An aspartate on a loop, just ahead of a helix bearing arginines, marks the binding site on this target, a bacterial PIN domain-containing protein. The binder is a 65-residue minibinder that meets it with two helices. All structures and effects on binding here are computed, and none has been tested by experiment.

Target sequence: MTRYVVDAGVVLRLAAEGVVVGGDDELLAPTLVRSQTLSLLHEAVQRGDLTAGEGRERLTAVNAVLQRTRLLGDAVLRRTAWDLATRLGWASTYDAEYLALTRLQGDAFVTLDPELARRAADEVTTAPYEALG

Starting binder: MTKKEKIAKTYKATTNKLWDAKDKTLKKLSKAGILNDEIDEKVSLGFYKADKAVRKIFKAIYKAN

Structure prediction before any mutation:
Amino acid sequence: MTRYVVDAGVVLRLAAEGVVVGGDDELLAPTLVRSQTLSLLHEAVQRGDLTAGEGRERLTAVNAVLQRTRLLGDAVLRRTAWDLATRLGWASTYDAEYLALTRLQGDAFVTLDPELARRAADEVTTAPYEALG
Amino acid sequence: MTKKEKIAKTYKATTNKLWDAKDKTLKKLSKAGILNDEIDEKVSLGFYKADKAVRKIFKAIYKAN
């Protein structure tokens, strides 16, 4: 019974690989993840990493993952993310939202970005991608 | 379903109800024109405390089975 907070890169990989997260576990993310996954996927199509048709198919799979993900946003999350980004010296609050959510309602943070994983491990419990499936 | 799977399903249903109640409360306050960040924070913290208490109970039950 583990609540995993997942970032946009993880959502995209779950969608691409068709991974179904273990039946006793949960996925959480800030509502921000919806915009981030859309933008990253569109960027991949524009770079030529995916055709337009592949991009549309992947978008459907991403939406299916997000439908199984609990999306969170409130003033507590925003304030916690602001304070955390300030303390860590981060210019953007986006990564801090994921860490803040992990503290507030999660058990472990999952990211594919090794630098973010390393920095996050001082603040929250992290788990590898392989824990998801 | 195993006993652990039944416990996890009941836990998820319970926490989903808390989530829905928080969202509904914030939505009602917003529609009434009285929601601000201070009120949102007070409401949301109350639901976070309830969620933590529920999780503590169900994690103990899950571990025992």

Each candidate edits the best design so far, initially the starting binder, and is compared with it.

## Candidate 1: A8N/F58H

Would A8N/F58H be a gain or a loss for binding? Neither, by prediction, so the starting binder stays. In the binder's first helix, A8 rests against the target's M1 and D24. Asparagine keeps the M1 contact and hydrogen-bonds to D24, but the binder's Y11 loses its hydrogen bond to the target's E26, possibly an even trade. Position 58, in the second helix, only grazes M1 with either ring.

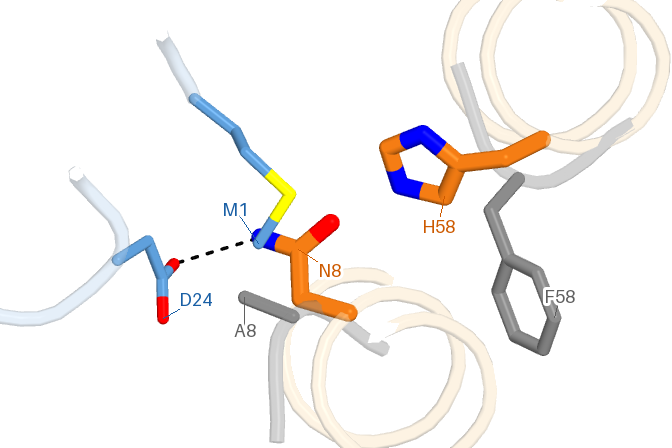
A8N/F58H beside the target's M1 and D24, with old side chains gray, new ones orange and target residues blue. In every panel, a dashed line is a polar contact in that particular model; the text counts only contacts that most of the models share.

## Candidate 2: E41S

Is E41S a good idea or a bad idea for binding? Neither, really: predicted binding holds steady, and the edit is set aside. In the second helix, E41 lies against the target's V76 and forms a salt bridge with its R79. Serine gives up both and merely brushes A75 and V76, suggesting that the glutamate contributes little overall.

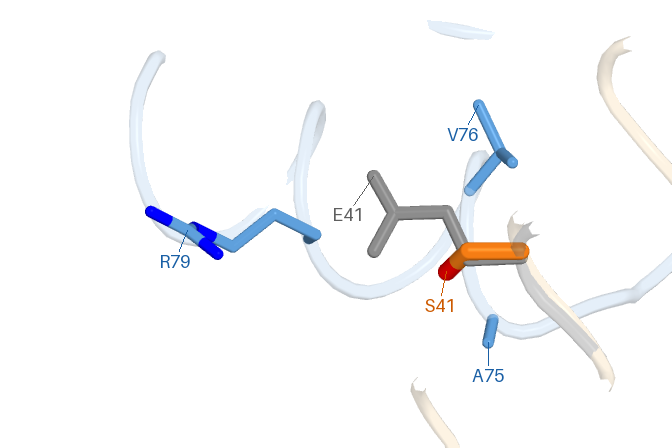
E41S with the target's A75, V76 and R79.

## Candidate 3: T15S/E41Y

Does T15S/E41Y compromise binding? No, it is a predicted improvement and becomes the best design so far. In the first helix, T15 hardly reaches the target, whereas serine hydrogen-bonds to the target's R3. Y41 lays its ring against the target's A75, V76 and R79, while the binder's E38 takes over the salt bridge to R79. Covering this partly nonpolar patch plausibly helps, but the two edits cannot be credited separately.

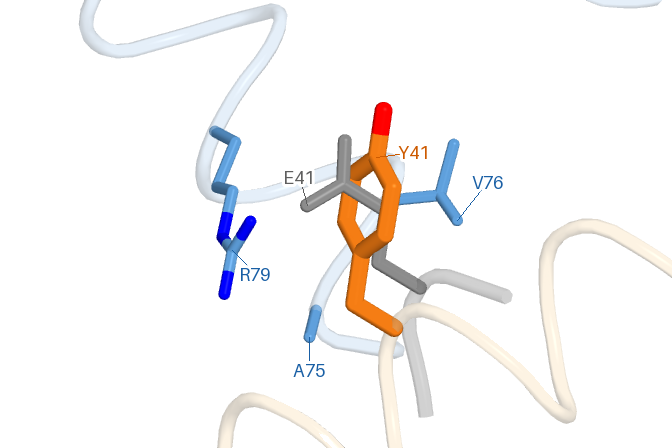
E41Y with the target's A75, V76 and R79.

## Candidate 4: K12F

Is this a worse binder after K12F? Yes, it is predicted to bind worse, and lysine stays. From the first helix, K12 hydrogen-bonds to the backbone of the target's G23 and D25 and lies along D24 and E26. Phenylalanine touches D24, D25 and E26 but has neither a hydrogen-bond donor nor a positive charge, which this acidic stretch probably favors.

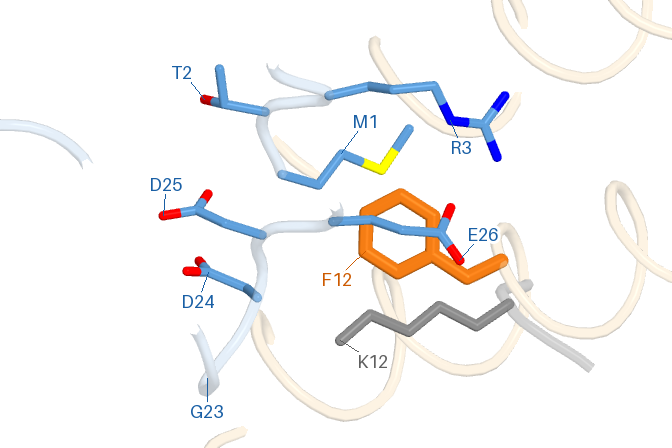
K12F with the target's G23, D24, D25 and E26.

## Candidate 5: Y62L

Does Y62L retain, exceed or fall short of the binding of the best design so far? It falls short in the model and is dropped. Near the end of the second helix, Y62 contacts the target's M1 and D24 and hydrogen-bonds to D24. Leucine reaches only M1, and the binder's L45 also slips off the target's V76. Losing D24 may contribute, though it need not be the whole explanation.

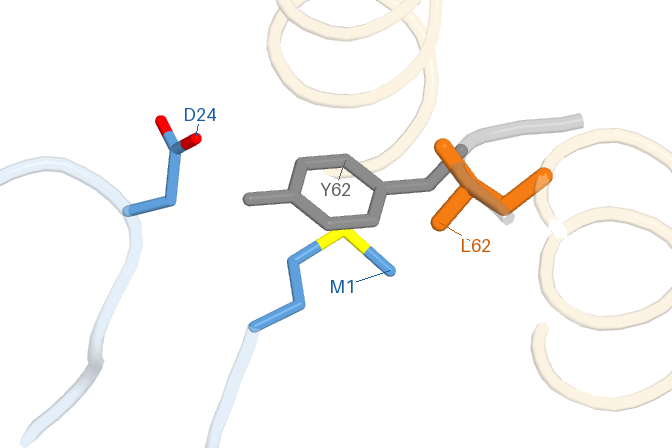
Y62L with the target's M1 and D24.

## Candidate 6: I39T

Would I39T bring a gain or a loss? Neither is predicted, and isoleucine remains. This second-helix position makes no lasting contact with the target before or after, which probably explains why a smaller, more polar side chain matters so little.

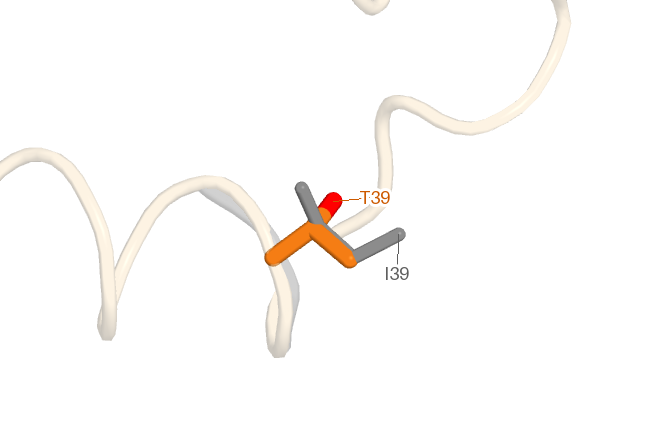
I39T, with no target residue near enough to be drawn.

## Candidate 7: Y48I/Y62N

Is Y48I/Y62N a good or a bad idea? Neither: expected binding is about level, and both tyrosines stay. Midway along the second helix, Y48 hydrogen-bonds to the target's D74 and nestles against V76, L104 and Q105. Isoleucine keeps only V76 and Q105, while N62 keeps M1 but loses D24. New hydrogen bonds from the binder's Y11 to E26 and its D51 to Q105 may compensate, but the contacts do not clearly explain this tolerance.

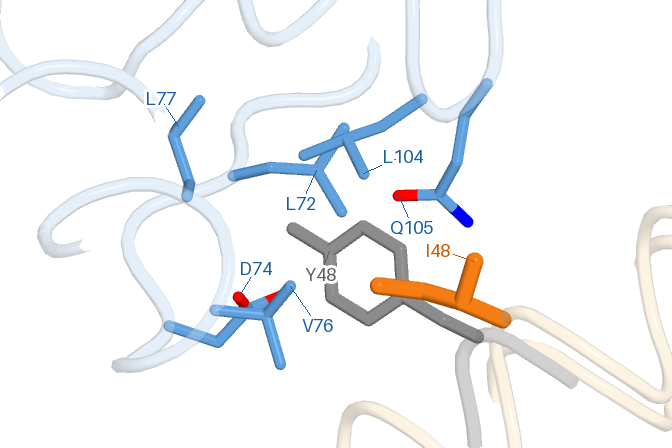
Y48I with the target's D74, V76, L104 and Q105.

## Candidate 8: E5D/K52E

Does E5D/K52E compromise binding? Yes, according to the prediction, so neither edit is kept. Early in the first helix, E5 scarcely meets the target's D24, whereas aspartate puts its negative charge close to it. In the second helix, K52 skims the target's L104 and Q105, and glutamate makes no stable contact. Repulsion from D24 is a plausible cause, though either edit could be responsible.

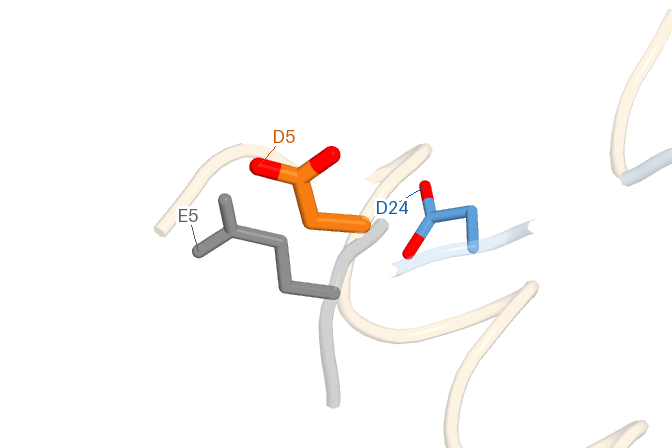
E5D with the target's D24.

## Candidate 9: K12E/F58E

Is the binder worse after K12E/F58E? Yes, predicted binding is far worse, and the pair is discarded. E12 loses the lysine's hydrogen bonds to the target's G23 and D25 backbone and brings negative charge near E26. Position 58 still only grazes the target's M1. The charge reversal at 12 is the likelier cause, consistent with K12F, although F58E may share the blame.

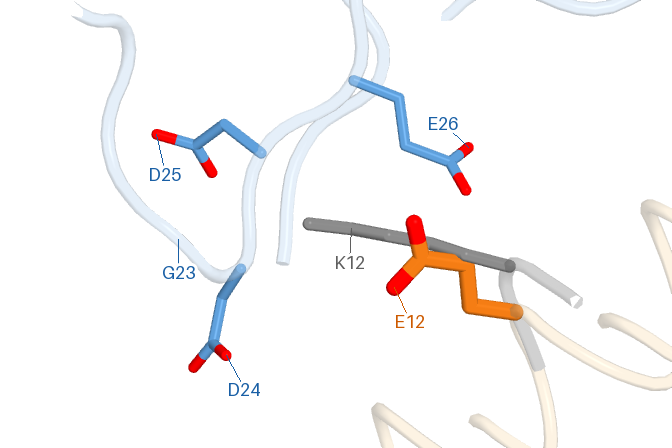
K12E with the target's G23, D24, D25 and E26.

## Candidate 10: K22Y

Does K22Y retain, exceed or fall short of the current binding? It is predicted to fall far short, so lysine stays. K22, in the first helix, forms a salt bridge with the target's D74. Tyrosine touches D74 but cannot pair with its charge, and salt bridges from the binder's D20 to the target's R70 and from D37 to R78 also disappear. The positive charge appears to anchor this region.

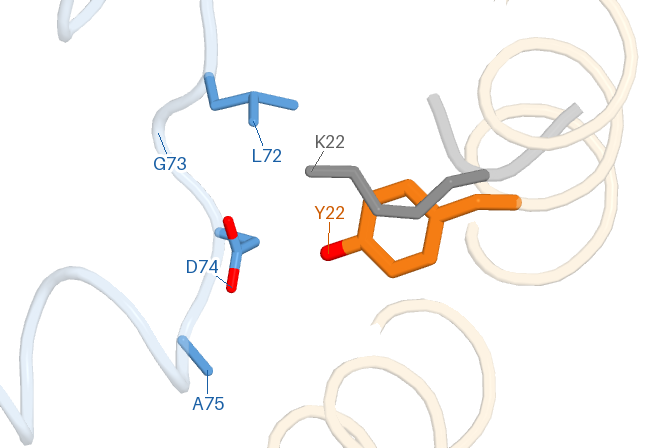
K22Y with the target's L72, G73, D74 and A75.

## Candidate 11: Y48H/R55Y

Would Y48H/R55Y be a gain or a loss? Neither in the model, and the pair is not adopted. H48 preserves the hydrogen bond to the target's D74 and contact with V76 and L104, adding L72 but losing Q105. Further along the second helix, R55 forms a salt bridge with the target's D107 but sits near the like-charged R3. Y55 lies against M1, R3 and D107, hydrogen-bonding to D107 and the M1 backbone. The edits could each be neutral or could cancel.

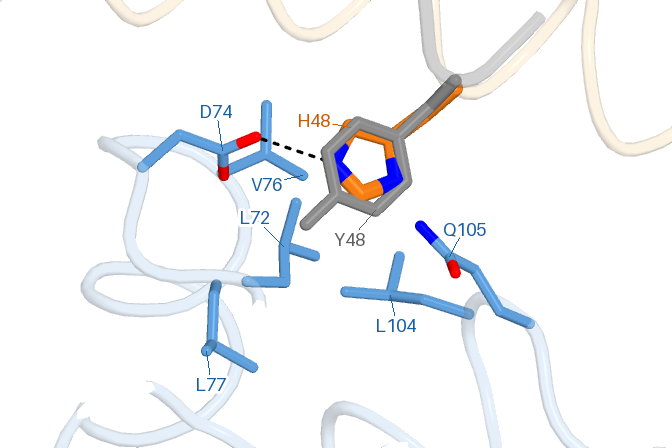
Y48H with the target's L72, D74, V76, L104 and Q105.

## Candidate 12: R55Y

Is R55Y alone a good or a bad idea? A good one: predicted affinity rises, making this the best design so far. Tyrosine again trades the salt bridge with the target's D107 for hydrogen bonds to D107 and the M1 backbone. Its neutral ring can lie against R3 without repulsion, which probably helps, even though the binder's S15 loses its bond to R3. By inference, Y48H offsets this benefit in the previous candidate.

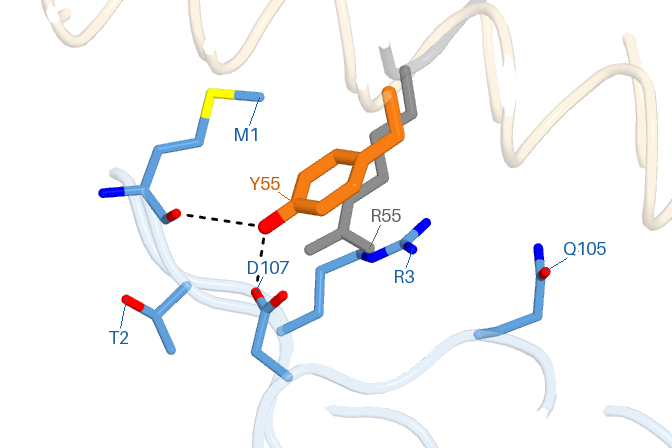
R55Y with the target's M1, R3 and D107.

## Candidate 13: L29A

Does L29A compromise binding? No, it is predicted to match the best design so far, which stays unchanged. Neither leucine nor alanine at this first-helix position holds any contact with the target, so trimming the side chain seems to leave the interface alone.

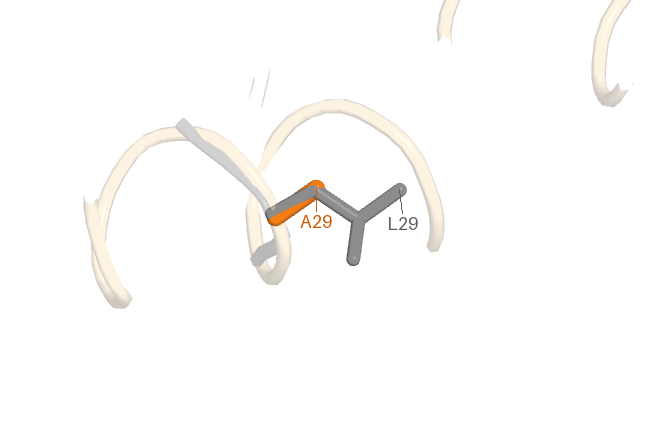
L29A, with no target residue close enough to appear.

## Candidate 14: Y62V

Is this a worse binder after Y62V? Yes, its modelled binding is weaker, and tyrosine stays. The short, branched valine loses hold of both M1 and D24 on the target. Together with Y62L, this suggests that smaller nonpolar side chains suit the spot poorly. The D24 hydrogen bond is not always essential, however, since Y48I/Y62N holds level without it.

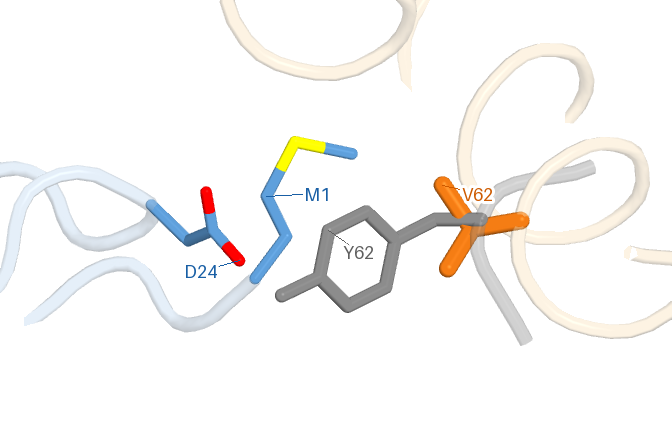
Y62V with the target's M1 and D24.

## Candidate 15: K12F/L29A

Does K12F/L29A retain, exceed or fall short of the current binding? It falls short by prediction and is not kept. F12 again rests on the target's D24, D25 and E26 while giving up the hydrogen bonds to the G23 and D25 backbone. A29 stays clear of the target. Since L29A alone is neutral and K12F alone is unfavorable, the lost lysine is the likely cause.

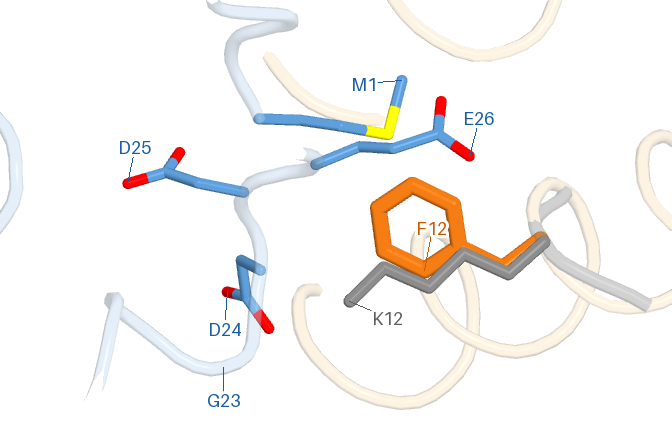
K12F with the target's G23, D24, D25 and E26.

## Candidate 16: N16D/K22R

Would N16D/K22R be a gain or a loss? Neither is expected, and the design stays as it is. In the first helix, N16 hydrogen-bonds to the target's R70, and aspartate turns this into a salt bridge. R22 preserves the salt bridge to the target's D74. Both positions keep their partners, which may be why little changes.

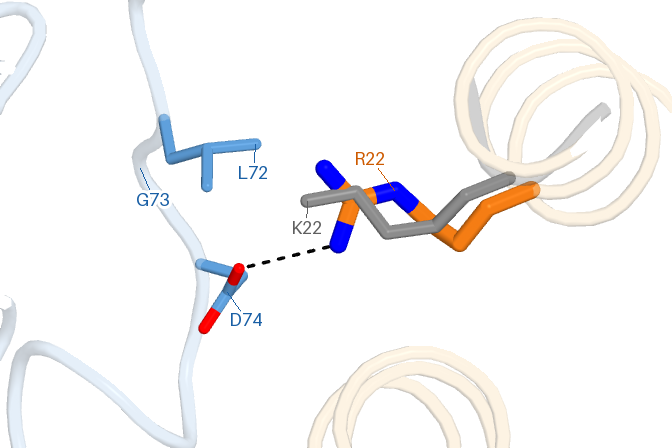
K22R with the target's L72, G73 and D74.

## Candidate 17: K22R

Is K22R alone a good or a bad idea? Neither, really: computed binding is about the same, so lysine remains. Arginine pairs with the target's D74 as lysine does, although the binder's W19 loses touch with the target's Q105. Set beside K22Y, this suggests that positive charge matters more here than the side chain's exact shape.

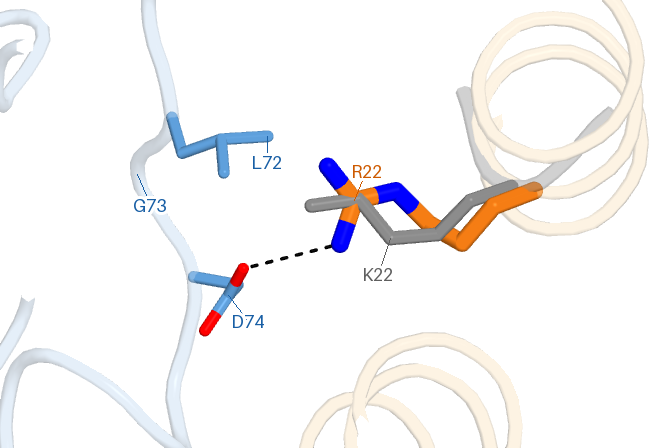
K22R with the target's L72, G73 and D74.

## What the target asks of a binder

The best design overall carries T15S/E41Y/R55Y. It is predicted to bind far better than the starting binder, and its modelled interface is a confident one.

Final binder: MTKKEKIAKTYKATSNKLWDAKDKTLKKLSKAGILNDEIDYKVSLGFYKADKAVYKIFKAIYKAN

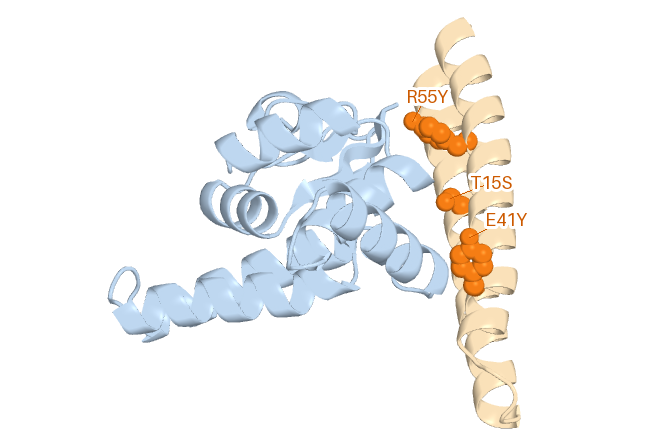
The final complex, with the target pale blue, the binder pale orange and side chains that differ from the start shown as orange spheres.

The predictions favor positive charge at two binder positions: lysine at 12, facing the target's acidic loop around G23 to D25, and lysine or arginine at 22, paired with D74. They also favor tyrosine at 55, between the target's M1, R3 and D107, and at 62, against M1 and D24. Tyrosine at 41 covers A75, V76 and R79, though its predicted benefit appears only together with T15S.

Between these positions, the binder's Y48 spans the target's D74, V76, L104 and Q105, with replacements tolerated in paired edits. W19 lies over R70, L72 and Q105, and acidic residues at 37, 38 and 40 meet R78 and R79, but none of these binder residues is tested by an edit. Positions 29 and 39, away from the target, accept the smaller side chains tried.

The predictions argue against trading the positive charge at 12 or 22 for an aromatic ring, against leucine or valine at 62 and, less certainly, against bringing acidic side chains close to the target's D24 and E26.